# Fitting a nanobody to a DUF6129 surface

How does a binder cover a greasy patch without stranding the charges around it? Burying hydrocarbon is favorable, but a polar group that loses its water needs a new partner. That was the problem posed by this site on a DUF6129 family protein from Aliagarivorans, shown here as what may be a single domain. All structures were modeled, so read every effect on binding as a prediction, not a measurement.

The target: MSMRNTPIESQLLEKLVLEISAKPEEAAIQQLRQHYPGLPMIVCSEDDMFEREPFQTHEGFDLHLMARSMGCARLTHQLESAAGVIIALHEEE

The starting nanobody: QVQLVESGGGLVRTGGSLRLSCAASGSNTSIRIAKWYRQAPGLQREWIATIFGFNLGHYASSVEGRFTGSRENEETVYLYLNNLEPEDTAVYYCEVSLFGRSGNYWGQGTQVTVSS

The two are predicted to dock like this:
Amino acid sequence: MSMRNTPIESQLLEKLVLEISAKPEEAAIQQLRQHYPGLPMIVCSEDDMFEREPFQTHEGFDLHLMARSMGCARLTHQLESAAGVIIALHEEE
Amino acid sequence: QVQLVESGGGLVRTGGSLRLSCAASGSNTSIRIAKWYRQAPGLQREWIATIFGFNLGHYASSVEGRFTGSRENEETVYLYLNNLEPEDTAVYYCEVSLFGRSGNYWGQGTQVTVSS
């Protein structure tokens, strides 16, 4: 699956964050993928990111950004470079 | 029955390169996330890389810039080890999670030895 060549618009990201925040659970986010077919999206656990500082922290999840790099992806903190997102779910207590 | 097989280790000179492989086989063996660890003699096991989809890699600072992970296909992940140094000598382990299965699976490890 190819990464986008264009940055994620901030309005799109804001909408996505609101939708994830409504139900920050893997099954719900997997359904959201269908509404964003051109957006590479990874769902994982916050533990899978080890010590990486997130782009944003929200209730129930962290948001990380990824950018295109030589036929692969790399993590970024720059929204203007972002071509996809990583949603790292928090562990429930 | 899921089997996770690591391969690609060996003896290499300082400055050399190796490609490690982590392959899952069996029923429902699509890799969701692959993590690489290594353990040198007398030391604790150390996380070195996590490989997500889209060939996104997240690396420990000790290996960033030298090691690169990639997905060959849904069942196989590679770790490219470049500019190897004697300090990289260790047994390398792959731990994966799979879509549709709970828990994590480990390989038995593959030895990497870097000579001067």

Numbering runs sequentially along each chain, without an antibody scheme. Each step made substitutions in the parent sequence, meaning the best nanobody up to that point.

## The CDR1 and CDR2 loops

We began with I33N+F52T+G53S+L56A, which was expected to be a much weaker binder and gave no reliable complex. In the parent, binder Phe52 lay against target Ile42, Cys44, Asp48 and Met49, while binder Leu56 nestled among target Ile42, Met66, Ala73, Arg74, Leu75 and Ile86. Shrinking both plausibly removed much nonpolar contact, though no single substitution could be blamed.

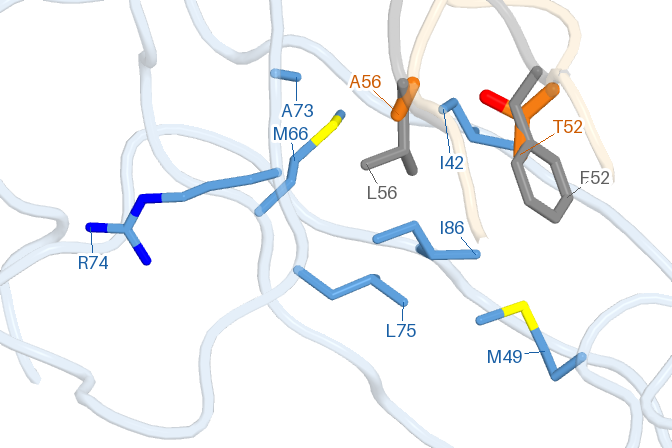
L56A and F52T laid onto the parent's pose near target Ile42, Met49 and Leu75, with old side chains gray, new ones orange and target residues blue. The close-ups each come from a single predicted structure, whose polar contacts are dashed; some don't hold up in repeat predictions, and the text doesn't count them.

With I33T, the expectation was a weaker binder. Threonine still touched target Asp48, as isoleucine had, but neighboring binder Arg32 lost its hydrogen bond to the backbone of target Val43. The larger side chain may have helped position CDR1.

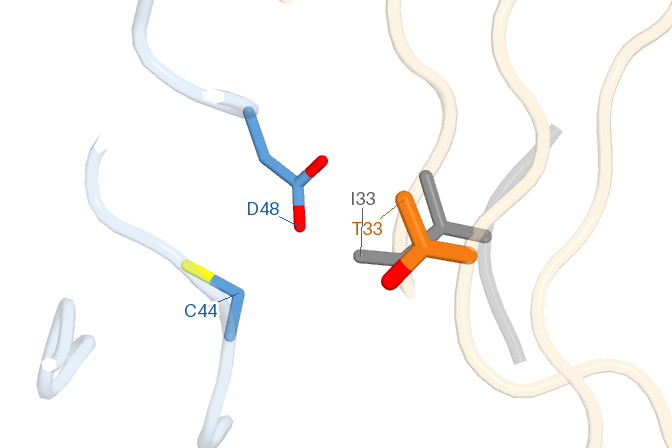
I33T beside target Cys44 and Asp48.

R32N+G53M+F54M+L56I was expected to bind far more weakly, and its placement was uncertain. It replaced that hydrogen-bonding arginine and the aromatic ring that had covered target Met1, Met3, Pro40, Ile42 and Met66. It also moved the branch of binder Leu56 toward the backbone. Any of these, or the added bulk at 53, could have spoiled the fit.

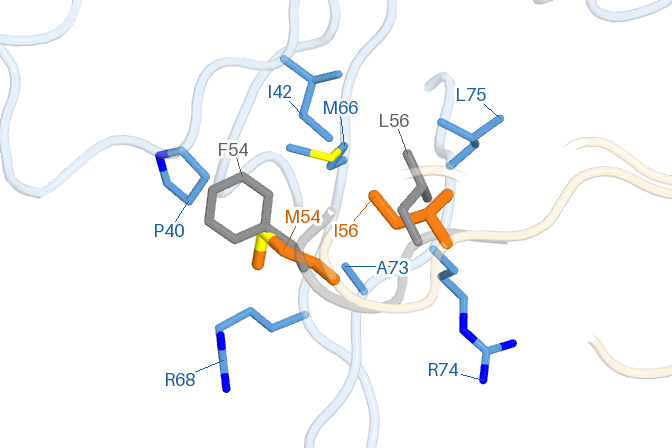
L56I and F54M with target residues including Pro40, Ile42, Met66 and Leu75.

Next came G53E, expected to be a stronger binder, and it became the parent sequence. Glycine had only grazed target Ile42. Glutamate rested against that residue and formed a salt bridge with target Arg33. Its hydrocarbon stem and charged tip apparently suited a spot where nonpolar surface adjoined a positive charge.

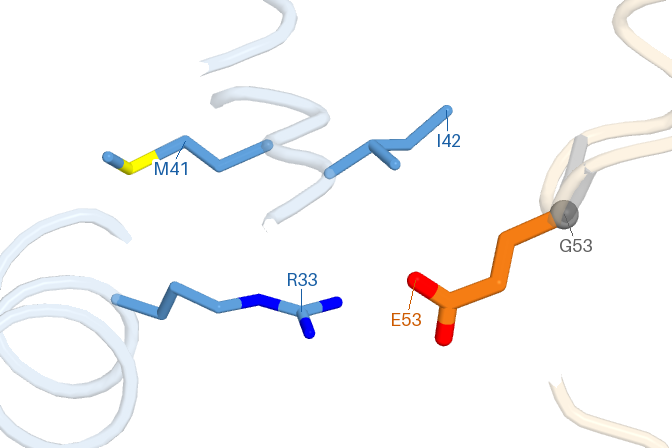
G53E with target Arg33, Met41 and Ile42.

## Around target Cys72 and Met49

N55L yielded what was expected to be a weaker binder. Leucine touched target Cys72 just as asparagine had, so the greasier side chain found no new partner. Meanwhile, binder Ile33 lost contact with target Asp48.

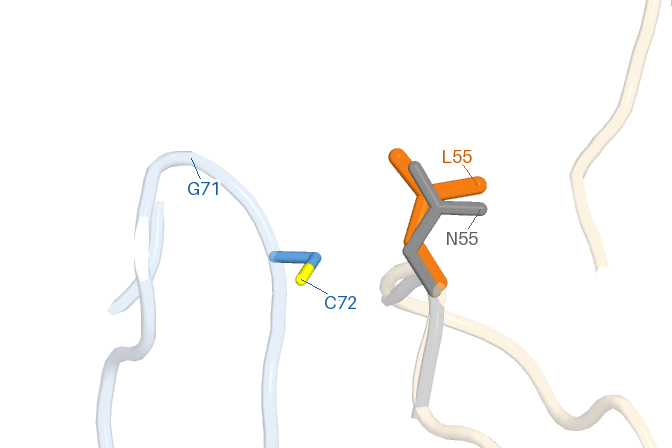
N55L beside target Gly71 and Cys72.

Weaker binding was also expected of H58Q. Histidine had hydrogen-bonded to the backbone of target Met49 and leaned against target Met49, Arg52 and Leu75. Glutamine engaged only Arg52, albeit with a hydrogen bond. Binder Lys35 also lost target Phe50, and binder Leu56 lost target Met66. The new polar contact apparently did not repay the lost packing.

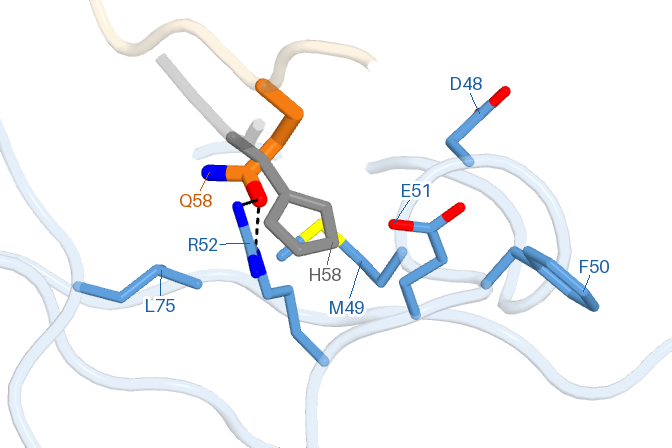
H58Q among target residues including Met49, Arg52 and Leu75.

The following step, N55G, was expected to make a weaker binder. Glycine merely brushed target Cys72 and Ala73, and the contact between binder Ile33 and target Asp48 again disappeared. Since both a larger and a smaller residue had done this, asparagine may have been steadying this parent's pose.

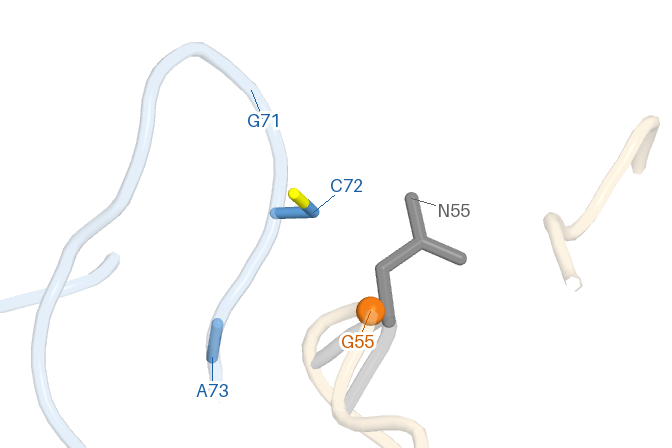
N55G near target Gly71, Cys72 and Ala73.

For H58N, we again had an expected weaker binder. Asparagine kept the hydrogen bond to the target Met49 backbone and added one to target Arg52, which also gained a salt bridge from binder Glu64. But packing against target Met49 and Leu75 vanished, as did binder Lys35's contact with target Phe50. Both amides thus suggested that covering nonpolar surface mattered more here than hydrogen bonding.

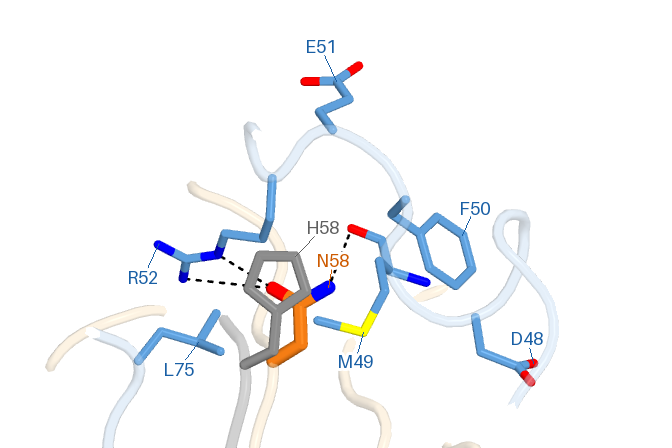
H58N with target Met49, Arg52, Leu75 and their neighbors.

## The length of CDR2

E53K+F54L+N55Y+H58F was expected to be a far weaker binder, with no dependable docked arrangement. Lysine put a positive charge where glutamate had paired with target Arg33, inviting repulsion. The simultaneous changes facing target Pro40, Cys72 and Met49 left the cause unresolved.

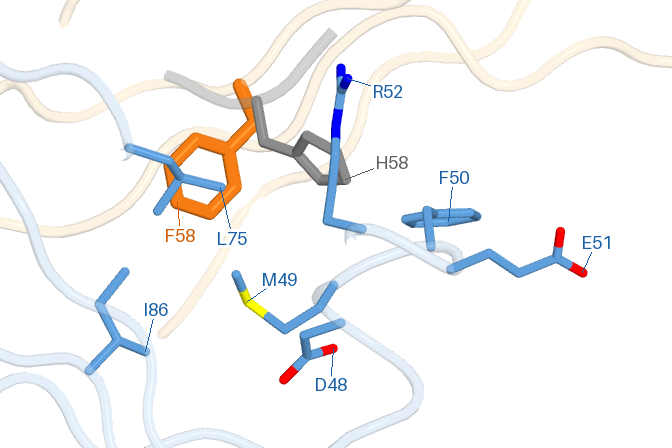
H58F with target residues including Met49, Phe50, Arg52 and Leu75.

I33F+E53N+N55A+G57K carried an expectation of much weaker binding and could not be placed with confidence. It removed the charge facing target Arg33, trimmed the side chain at target Cys72, and added bulk near target Asp48 and Ala73. Lost attraction and crowding were both possible explanations.

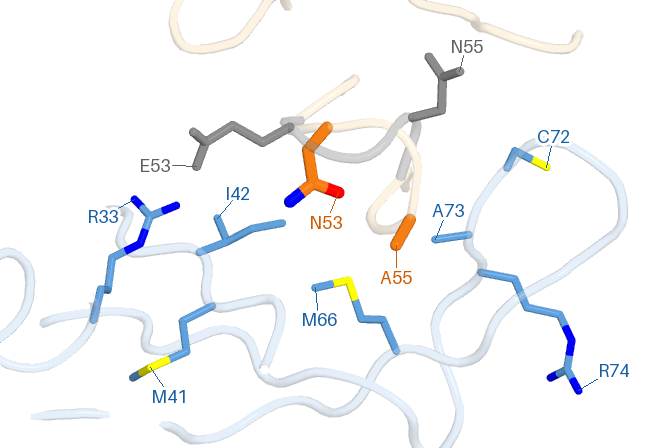
E53N and N55A laid onto the parent's pose, near target Arg33, Ile42 and Cys72.

H58L was expected to be a stronger binder and took over as the parent sequence. Leucine gave up histidine's hydrogen bond but retained contact with target Met49, Arg52 and Leu75, while the backbone of binder Tyr59 gained a hydrogen bond to Arg52. A compact aliphatic group seemed well matched to methionine, leucine and the hydrocarbon stem of arginine.

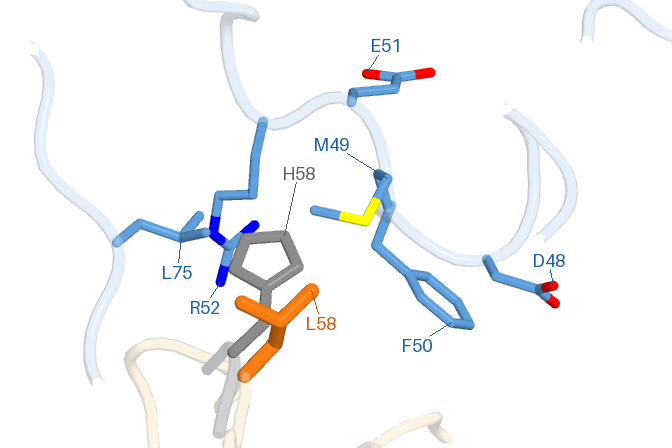
H58L among target residues including Met49, Arg52 and Leu75.

## Across the CDR loops

From R32K+L58I+G103E+N104T came an expected stronger binder, and all these substitutions were carried forward. Binder residue 32 traded its hydrogen bond with the target Val43 backbone for a salt bridge with target Glu26. Isoleucine kept leucine's partners and added target Phe50. Elsewhere, binder Trp47 reached target Arg52, and binder Asn55 formed a backbone-to-backbone hydrogen bond with target Ala73. The CDR3 positions, 103 and 104, made no lasting target contact before or after. Credit belonged to the set as a whole.

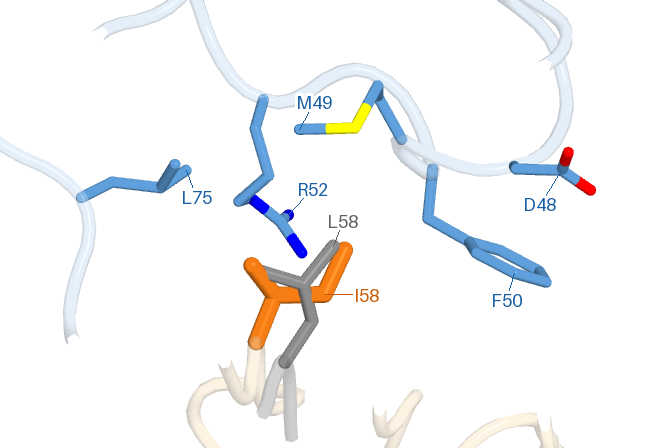
L58I with target Asp48, Met49, Phe50, Arg52 and Leu75.

I33F+F52V+F54L+L56V was expected to be a much weaker binder, and no trustworthy complex emerged. Every new residue was hydrophobic, yet the binder side chains surrounding target Ile42 shrank while the one at target Asp48 grew. The combination suggested that greasiness could not stand in for shape.

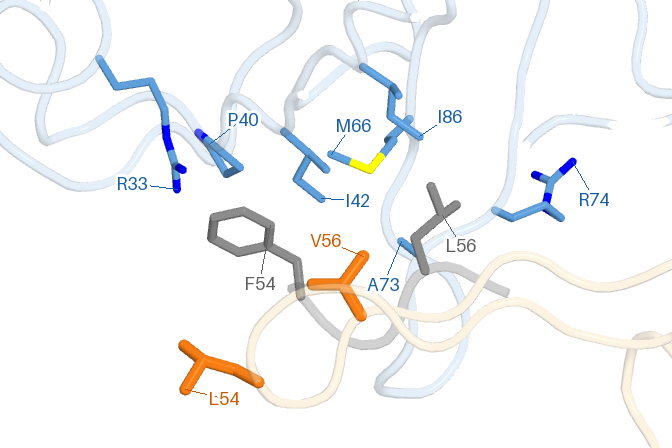
L56V and F54L with target residues including Pro40, Ile42, Met66 and Ile86.

N55G, tried in this newer background, was expected to bind about as well as the parent, which was retained. Glycine lost the contact with target Cys72 but preserved the backbone hydrogen bond to target Ala73. That bond needs no side chain and was absent from the earlier parent, which may explain why the same substitution was now tolerated.

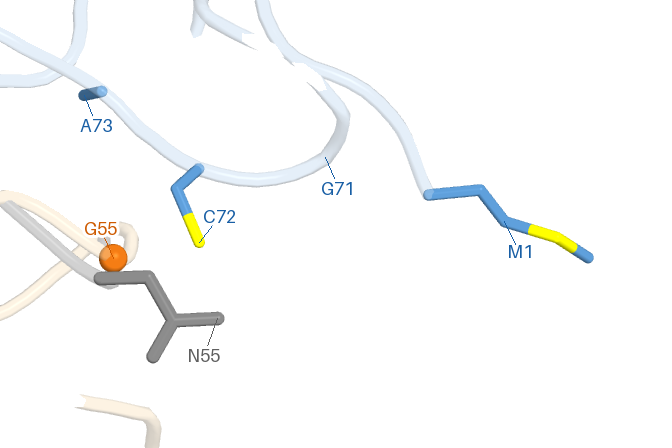
N55G near target Met1, Gly71, Cys72 and Ala73.

The expectation for I58Y was a weaker binder. Tyrosine kept all of isoleucine's partners and added hydrogen bonds to the backbones of target Met49 and Arg52, but binder Trp47 lost its contact with Arg52. The bulky ring may have disturbed its neighbors, though the contacts did not fully explain the result.

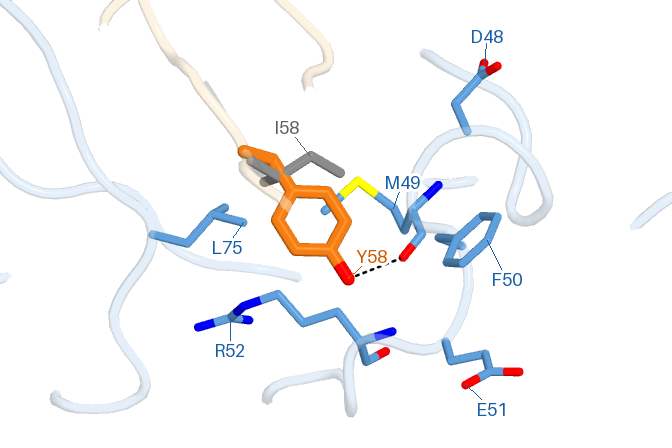
I58Y among target residues including Met49, Phe50, Arg52 and Leu75.

G57A was expected to be neither a stronger nor a weaker binder, and was not adopted. Alanine, like glycine, only skimmed target Ala73, so the extra methyl group seemed to have little to do.

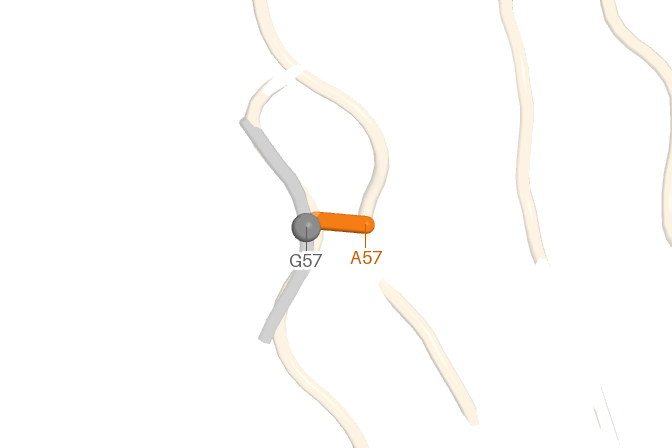
G57A, with no target residue close enough to be drawn.

## What this target wants

The best design carried R32K+G53E+H58I+G103E+N104T. It was expected to be a much stronger binder than the starting nanobody, and its interface was modeled with confidence.

Its sequence: QVQLVESGGGLVRTGGSLRLSCAASGSNTSIKIAKWYRQAPGLQREWIATIFEFNLGIYASSVEGRFTGSRENEETVYLYLNNLEPEDTAVYYCEVSLFGRSETYWGQGTQVTVSS

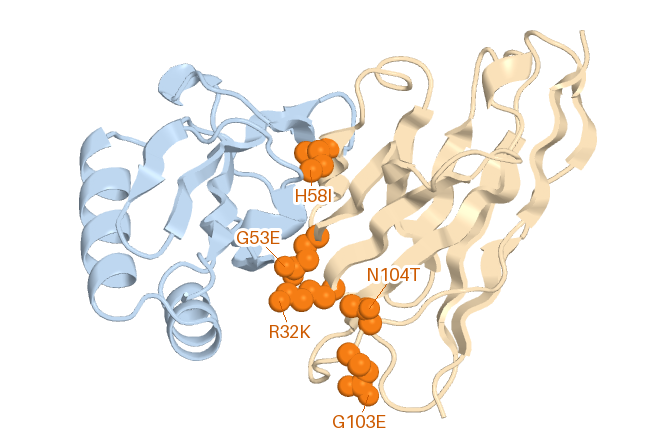
The final complex, with the target pale blue, the binder pale orange and side chains that differ from the start as orange spheres.

The predictions favored an interface carried by CDR2, with binder Phe52, Phe54 and Leu56 covering the target strands around Ile42 and Met66. Every variant that altered them fared badly, although none was changed alone. At binder position 58, the preference was for leucine or isoleucine against target Met49, Arg52 and Leu75.

Around that core, the favored design matched charges: binder Glu53 with target Arg33, binder Lys32 with target Glu26, and binder Lys35 with target Asp48. Only Glu53 was tested in isolation. Binder Ile33 rested on target Asp48, and framework Trp47 on target Phe50 and Arg52. Asparagine was the safest choice at binder position 55, though glycine was tolerated once the backbone bonded to target Ala73.

The predictions argued against shrinking the hydrophobic core, removing or reversing the charge at binder position 53 along with other changes, and placing threonine at 33 or leucine at 55. They also disfavored amides or tyrosine at 58, where new hydrogen bonds came at the cost of packing.